# Mutating a minibinder against a Streptomyces DUF6461 protein

The target is a DUF6461 domain-containing protein from an unclassified Streptomyces.

Target sequence: MDVQFIYREFGMAAFTLAPTTPEDLLHHLGVAQAAAVSNILSDLHDEEAGFLAARAVSPDWSIAIETNGETGWIGCTSHLMQALSERCGTVYSTCFTDEDARLLIARDGGILFGLDIHTGNRWGHSDDEAIDEQLAQVGFHLGSLRAMDPRLKDMRTIDRTDVAFAAVSGHTLNSCLGVTGWIGGVAQR

Starting binder sequence: MKIKVTVKNKGRYYDDDFEKKTVDLEVELEIEEDEWKEIEDEEIINFRAEIGGKEQNVSGKVKKV

The two are predicted to dock like this:
């Protein structure tokens, strides 16, 4: 399973990367009881809005995925990201559809940075210039009238999203995705 | 050499809750002439503008004559 397959099958997705366990991540996103997922693609395909699945990416990091954003993206909700970041440190989230693609970073209970992947428009007054430098190295020139190199503008939205996500988080979306180790459930509203 | 360019269109920005907003705006930008020549009609550009007394990062389409 890779991000290109997810985009092709669902046309949209959201991801939340956090320095905690899959169980803790899902709990703070509103999943009261997570269960083992034997076939991640089947569960993502047939589940209602509010289903989240998560897996360990490394000993310290976990990723959550959503593929039904009919009622919004739970893992990209500002107040949930803020609360999660207050507990565990820096939290990254990203989402995409054909019409919307965003990247958010939360740290220590606040939203540190936001990026509109379609336009290169940034949100936030972060004093952490490291994020702007990381994005500049891959072709996002935040603060310029023309915020993206032509190579980025020519990419498919999903590829540009992964470039941005990897630049700030150190993880590609594909490196976080696998077929095993998923737990999941429907979030309480 | 810098020139002054007026952007008058619907600008888009994100508010403090990271909610996308649209506003009718007219702003004057100082821009290098050679940079302006390379910007295409209907290209989305990014700039800072004051909206409701607060400076925001705004995206808007350029309409060239």
């Amino acid at each position: 399973m890779d991000v290109q397959f997810i985009y092709r099958e669902f046309g949209m997705a959201a991801f939340t990367l956090a320095p905690t366990t899959p169980e803790d991540l899902l709990h703070h996103l509103g999943v009261a009881q997570a269960a083992a997922v034997s076939n991640i693609l089947s569960d993502l395909h047939d589940e209602e809005a509010g289903f989240l699945a998560a897996r360990a990416v490394s000993p310290d990091w976990s990723i959550a995925i959503e593929t039904n954003g009919e009622t919004g993206w739970i893992g990209c909700t500002s107040h949930l990201m803020q609360a999660l970041s207050e507990r565990c440190g820096t939290v990254y989230s990203t989402c995409f559809t054909d019409e919307d693609a965003r990247l958010l970073i939360a740290r220590d209970g606040g939203i540190l940075f936001g990026l509109d992947i379609h336009t290169g428009n940034r949100w936030g007054h972060s004093d952490d210039e490291a994020i702007d430098e990381q994005l500049a190295q891959v072709g996002f020139h935040l603060g310029s009238l023309r915020a993206m190199d032509p190579r980025l503008k020519d990419m498919r939205t999903i590829d540009r999203t992964d470039v941005a996500f990897a630049a700030v988080s150190g993880h590609t979306l594909n490196s976080c995705l696998g077929v095993t180790g998923w737990i999941g459930g429907v979030a309480q509203r | 050499m810098k020139i002054k360019v007026t952007v008058k269109n619907k600008g888009r920005y994100y508010d403090d809750d990271f909610e996308k907003k649209t506003v009718d705006l007219e702003v004057e930008l100082e821009i290098e002439e050679d940079e302006w020549k390379e910007i295409e009609d209907e290209e989305i550009i990014n700039f800072r503008a004051e909206i409701g007394g607060k400076e925001q990062n705004v995206s808007g389409k350029v309409k060239k004559v």

All structures and binding outcomes here come from computational prediction, not from measurement.

1. Arg12→Thr/Ile31→Val/Glu33→Lys/Glu42→Gly is predicted to improve binding and becomes the working design. On the binder's second strand, Val31 rests against the target's Leu145, as isoleucine did. Position 12 only grazes the target's Asn121 with either side chain, and positions 33 and 42 make no lasting contact. The binder's Lys20 even loses its salt bridge to the target's Asp100, so the contacts do not explain the gain.

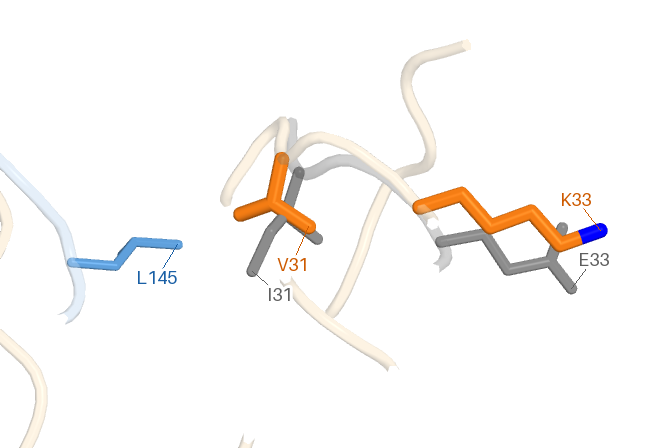
Ile31→Val and Glu33→Lys are shown with the target's Leu145, with old side chains gray, new ones orange and target residues blue. Dashes in these pictures mark polar contacts in a single prediction; some don't hold up in repeat predictions, and the text doesn't count them.

2. With Phe18→Glu/Glu35→Tyr/Ile45→Thr/Val58→Ile, the modelled interface deteriorates sharply, and the mutant is dropped. Phe18, on the second strand, lay against the target's Ile111 and Trp123. Glutamate keeps the tryptophan contact but trades Ile111 for a hydrogen bond to the target's Ser78. Tyr35 adds contact with the target's Arg146, Thr45 stays against its Leu145, and position 58 remains marginal. A charge beside Trp123 or a hydroxyl beside Leu145 could be costly, but neither is tested alone.

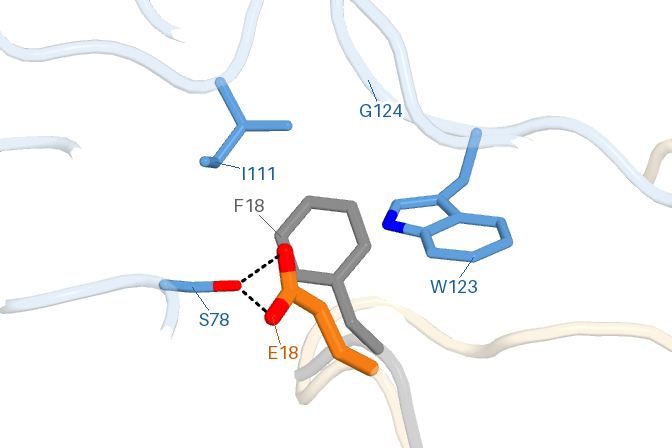
Phe18→Glu is shown with the target's Ser78, Ile111, Trp123 and Gly124.

3. Phe18→Ser is predicted to be helpful and joins the working design. Serine also gives up the target's Ile111, but it still touches Trp123 and hydrogen-bonds to both that residue and Ser78. The binder's backbone gains hydrogen bonds too, from positions 12, 17 and 18 to the target's Asn121, Ser78 and Arg102, respectively. This single mutation suggests that a small, neutral hydroxyl suits the site better than a bulky ring, perhaps by letting the neighboring backbone settle against the target.

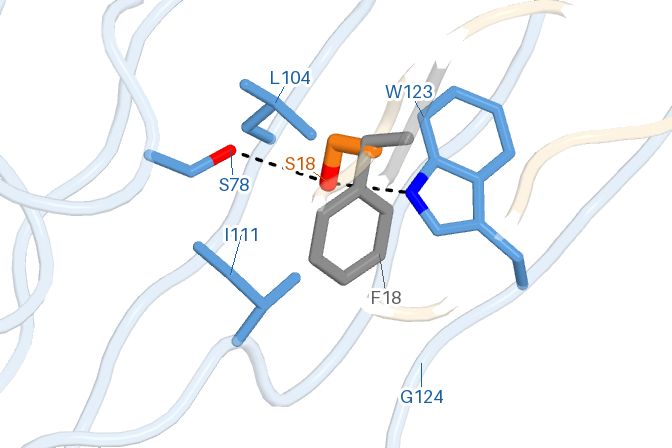
Phe18→Ser is shown with the target's Ser78, Leu104, Ile111, Trp123 and Gly124.

4. Asp34→Glu is predicted to be harmless but brings no gain, so aspartate stays. The mutation lengthens an acidic side chain in the binder's helix, and neither version engages the target steadily.

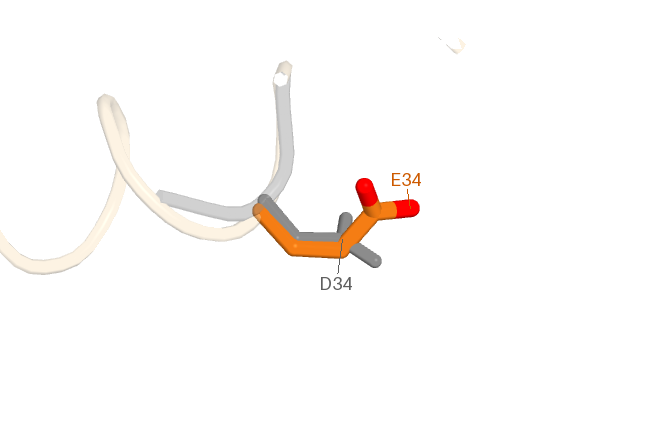
Asp34→Glu is shown with no target residue near enough to draw.

5. Asp17→Gln/Ile39→Leu/Ile45→Val/Ser59→Met is predicted to impair binding and is set aside. Gln17 keeps the backbone hydrogen bond to the target's Ser78, and Val45 still meets its Leu145. In the loop after the binder's helix, Leu39 holds on to the target's Arg146 but lets go of Leu145. On the fourth strand, Met59 touches the target's Thr119 and Asn121 without serine's hydrogen bonds to them. Thinner cover of Leu145 and extra bulk at position 59 are both plausible causes.

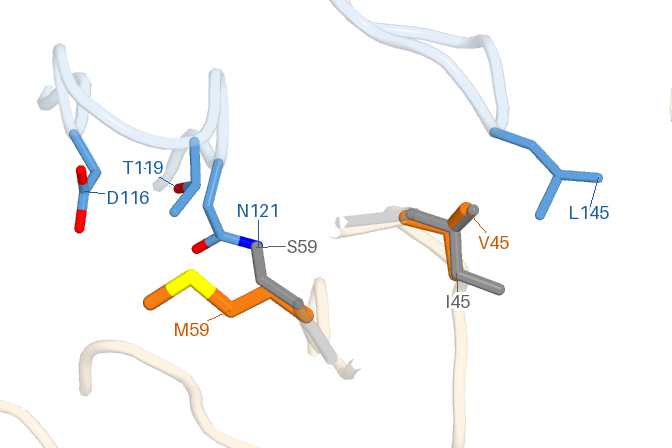
Ser59→Met and Ile45→Val are shown with the target's Asp116, Thr119, Asn121 and Leu145.

6. Tyr14→Leu/Glu35→Met/Glu38→Tyr/Asn46→His is predicted to be very harmful and is discarded. The mutant cannot be placed reliably, so only the old contacts offer clues. Tyr14, on the first strand, lay against the target's Trp123 and hydrogen-bonded to its Asp116, a bond leucine cannot make. In the helix, Glu35 touched the target's Leu145 and Glu38 formed a salt bridge with its Arg146. Asn46, on the third strand, hydrogen-bonded to the target's backbone at Thr119 and Leu145, where a histidine ring may fit poorly.

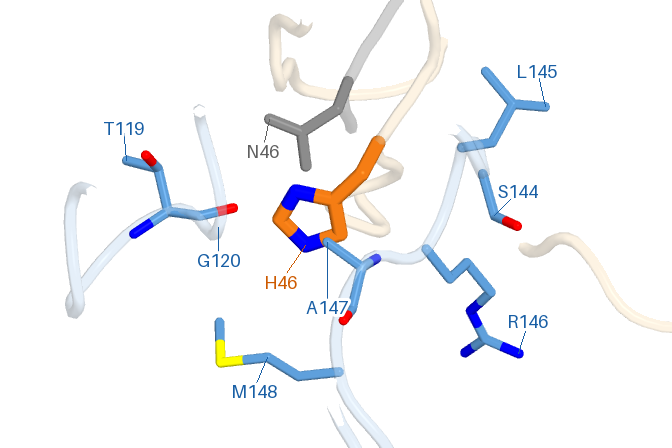
Asn46→His is laid onto the earlier design's pose, near the target's Thr119, Gly120 and Ser144 through Met148.

7. The mutant Asp15→Tyr/Glu43→Asp/Ile44→Phe/Asn57→Asp is predicted to impair binding severely and is not kept. Again, no trustworthy placement emerges. Glu43, on the third strand, formed salt bridges with the target's Arg146 and Lys153, which the shorter aspartate may struggle to reach. Ile44 sat against the target's Thr119, where a ring could crowd. Asn57 hydrogen-bonded to the backbone of the target's Arg122, a role that an acid may not fill. Asp15 was peripheral.

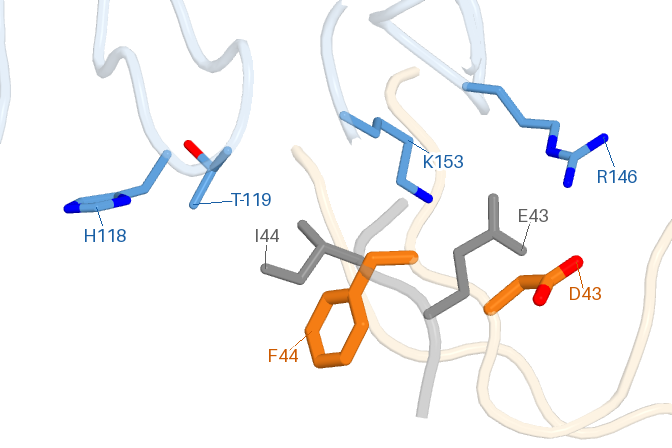
Ile44→Phe and Glu43→Asp are laid onto the earlier design's pose, near the target's His118, Thr119, Arg146 and Lys153.

8. Met1→Ser leaves the modelled interface essentially unchanged and is not adopted. The binder's first residue has no persistent contact with the target, whether it is hydrophobic or polar.

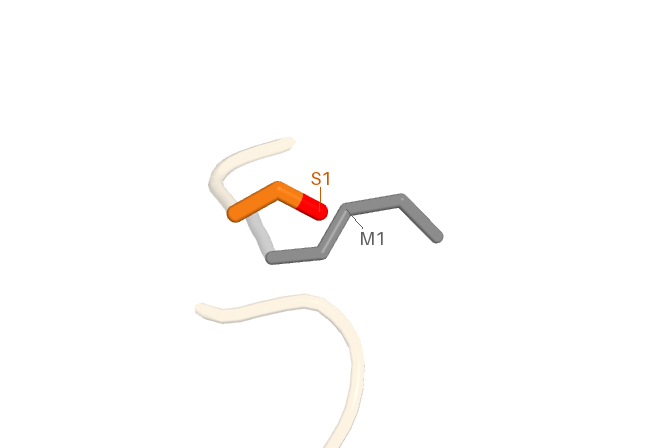
Met1→Ser is shown with no target residue within drawing range.

9. Under Asp17→Thr/Ile39→Asp/Glu43→Gln/Ser59→Leu, the modelled interface deteriorates greatly, and the working design stands. The binding arrangement becomes uncertain, but chemistry suggests several reasons. Asp39 replaces a hydrophobic contact with the target's Leu145 and Arg146 with a charge. Gln43 cannot form salt bridges to the target's Arg146 and Lys153, and Leu59 adds bulk beside its Thr119 and Asn121. Position 17 bonded through its backbone, which makes it a less obvious suspect.

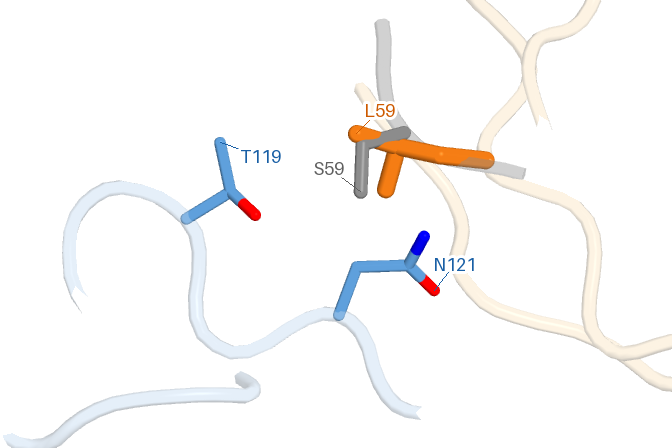
Ser59→Leu is shown with the target's Thr119 and Asn121.

10. Glu26→Asp is predicted to make no real difference to binding, and glutamate is retained. This position on the second strand makes no stable contact with the target before or after shortening.

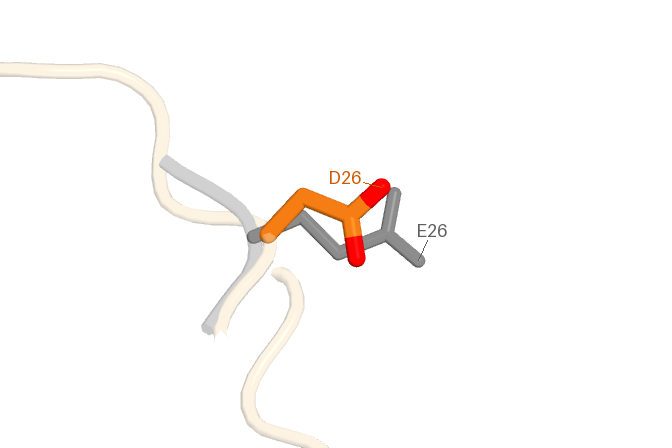
Glu26→Asp is shown with no target residue close enough to include.

11. With Asn9→Gly/Glu35→Leu/Ser59→Ala/Gly60→Tyr, the modelled interface improves, and this mutant becomes the working design. Leu35 keeps contact with the target's Leu145 and extends it to Arg146. Ala59 remains against the target's Thr119 and Asn121 despite losing serine's hydrogen bonds, so small size may matter more here than a hydroxyl. The binder's Asn46 gains a hydrogen bond to the target's Asn121 as Thr12 loses its own, and the binder's Phe47 now reaches Leu145. Positions 9 and 60 form no lasting contacts. No single mutation can be credited.

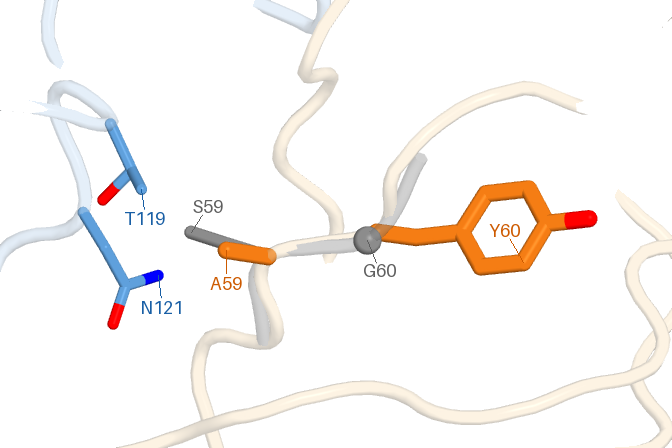
Ser59→Ala and Gly60→Tyr are shown with the target's Thr119 and Asn121.

12. Asp15→Glu/Ser18→Ala/Leu29→Ser/Ile44→Arg is predicted to be highly harmful and is abandoned. No dependable model of the complex results. Ala18 lacks the hydroxyl that hydrogen-bonded to the target's Trp123, and Arg44 puts a long, charged side chain where isoleucine met the target's Thr119. Asp15 and Leu29 only brushed the target, although exchanging leucine for serine might disturb the binder's own fold.

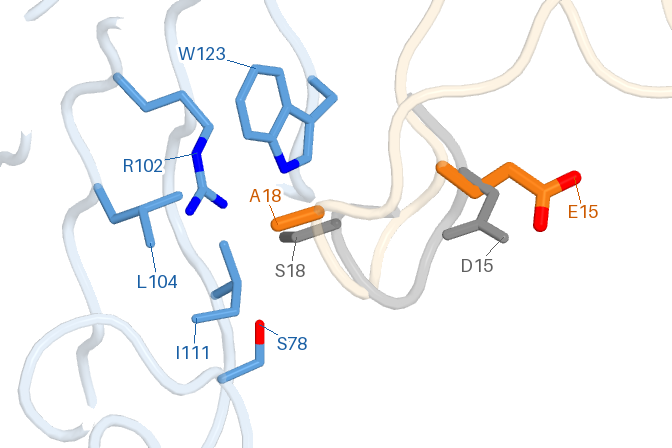
Ser18→Ala and Asp15→Glu are shown with the target's Ser78, Arg102, Leu104, Ile111 and Trp123.

13. Lys20→Glu/Val31→Thr/Ile39→Ala/Asn57→Phe is predicted to impair binding greatly and is not carried forward. Lys20, on the second strand, formed a salt bridge with the target's Asp116, whereas Glu20 brings like charges together. Thr31 and Ala39 largely lose contact with the target's Leu145, as does the binder's unmutated Phe47. Phe57 keeps its backbone bond to the target's Asn121 and leans on Arg122, but loses the hydrogen bond to that arginine's backbone. Repulsion and lost hydrophobic contact could both contribute.

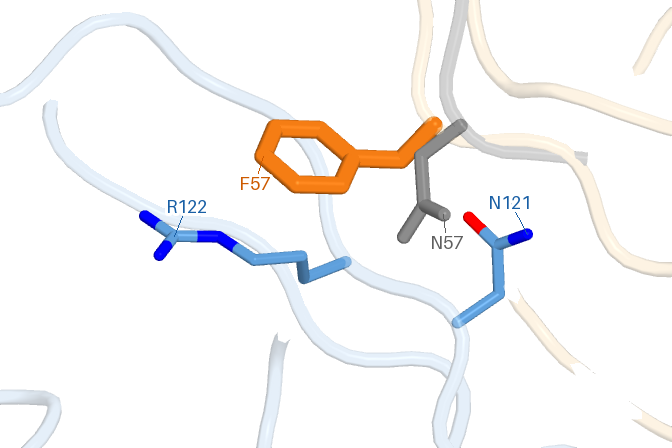
Asn57→Phe is shown with the target's Asn121 and Arg122.

14. Ser18→Phe/Val31→Ile/Leu35→Glu/Ala59→Ser, which restores four starting residues, is predicted to be harmful and is dropped. Phe18 regains the target's Ile111 but cannot make serine's hydrogen bond to Trp123. Ile31 still meets the target's Leu145, while Glu35 loses its Arg146. Ser59 recovers hydrogen bonds to the target's Thr119 and Asn121, and the binder's Asn46 loses its bond to Asn121. The result agrees with mutant 3 in favoring serine at position 18, though the other mutations may share the cost.

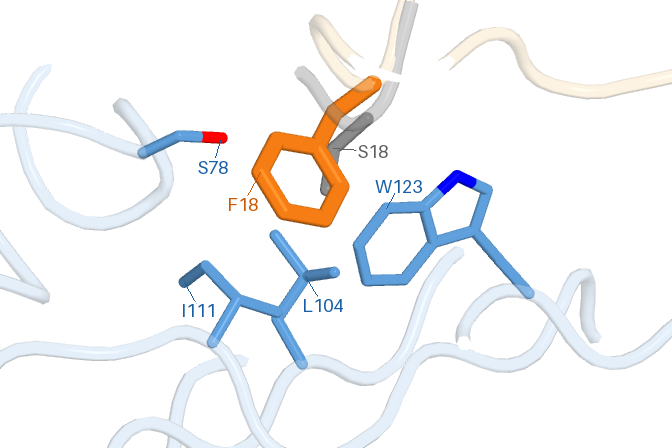
Ser18→Phe is shown with the target's Ser78, Leu104, Ile111 and Trp123.

15. Thr22→Ile/Leu35→Glu/Lys37→Asp/Arg48→Lys is predicted to be harmless, with no advantage over the working design, which stays. Positions 22, 37 and 48 have no regular contact with the target. Glu35 still touches the target's Leu145 but loses Arg146, and the binder's Glu38 loses its backbone hydrogen bond to that arginine. Unless the other mutations compensate, leucine at position 35 probably contributed little to the gain in mutant 11.

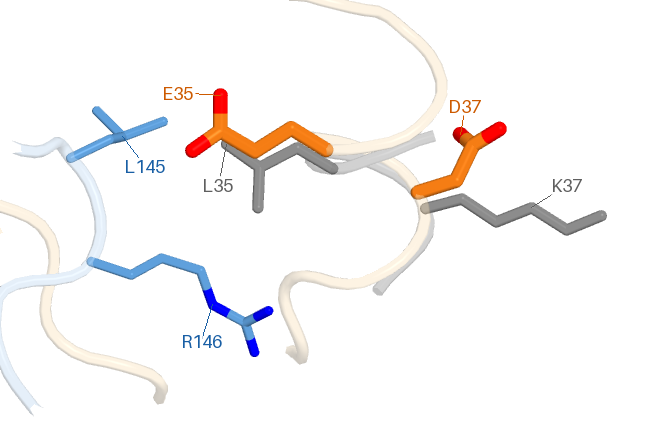
Leu35→Glu and Lys37→Asp are shown with the target's Leu145 and Arg146.

The best design overall is mutant 11, which also carries the mutations of mutants 1 and 3. It is predicted to bind far better than the starting design, and its interface is modelled with confidence.

Final binder sequence: MKIKVTVKGKGTYYDDDSEKKTVDLEVELEVEKDLWKEIEDGEIINFRAEIGGKEQNVAYKVKKV

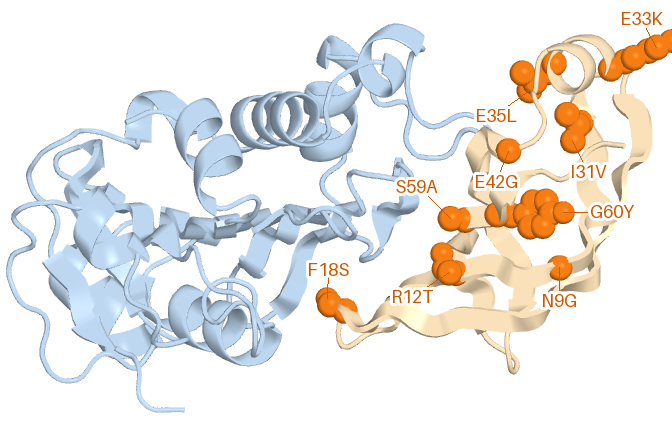
The final complex is shown with the target pale blue, the binder pale orange and the side chains that differ from the start as orange spheres.

Around the target's Trp123 and Asp116, the predictions favor a small, neutral hydroxyl at binder position 18, the one preference supported by an isolated mutation. They also favor keeping a hydrogen-bonding aromatic residue at 14 and a positive charge at 20. Around the target's Leu145, they favor hydrophobic side chains at binder positions 31, 39, 45 and 47, while 35 appears to accept leucine or glutamate. The target's Arg146 is paired with the binder's glutamates at 38 and 43, and the latter also reaches the target's Lys153. Along the target's Thr119 to Arg122, the favored binder has isoleucine at 44, asparagines at 46 and 57 for hydrogen bonding, and a small residue at 59.

The features to avoid are inferred from combined mutations, so each is less certain. The predictions disfavor an acid facing the target's Asp116, small or polar replacements at binder positions 31, 39 and 45, shortening or neutralizing the binder's Glu43, and added bulk at 18, 44, 46, 57 or 59. The substitutions tried at positions 1, 26 and 34, away from the interface, are predicted to change little.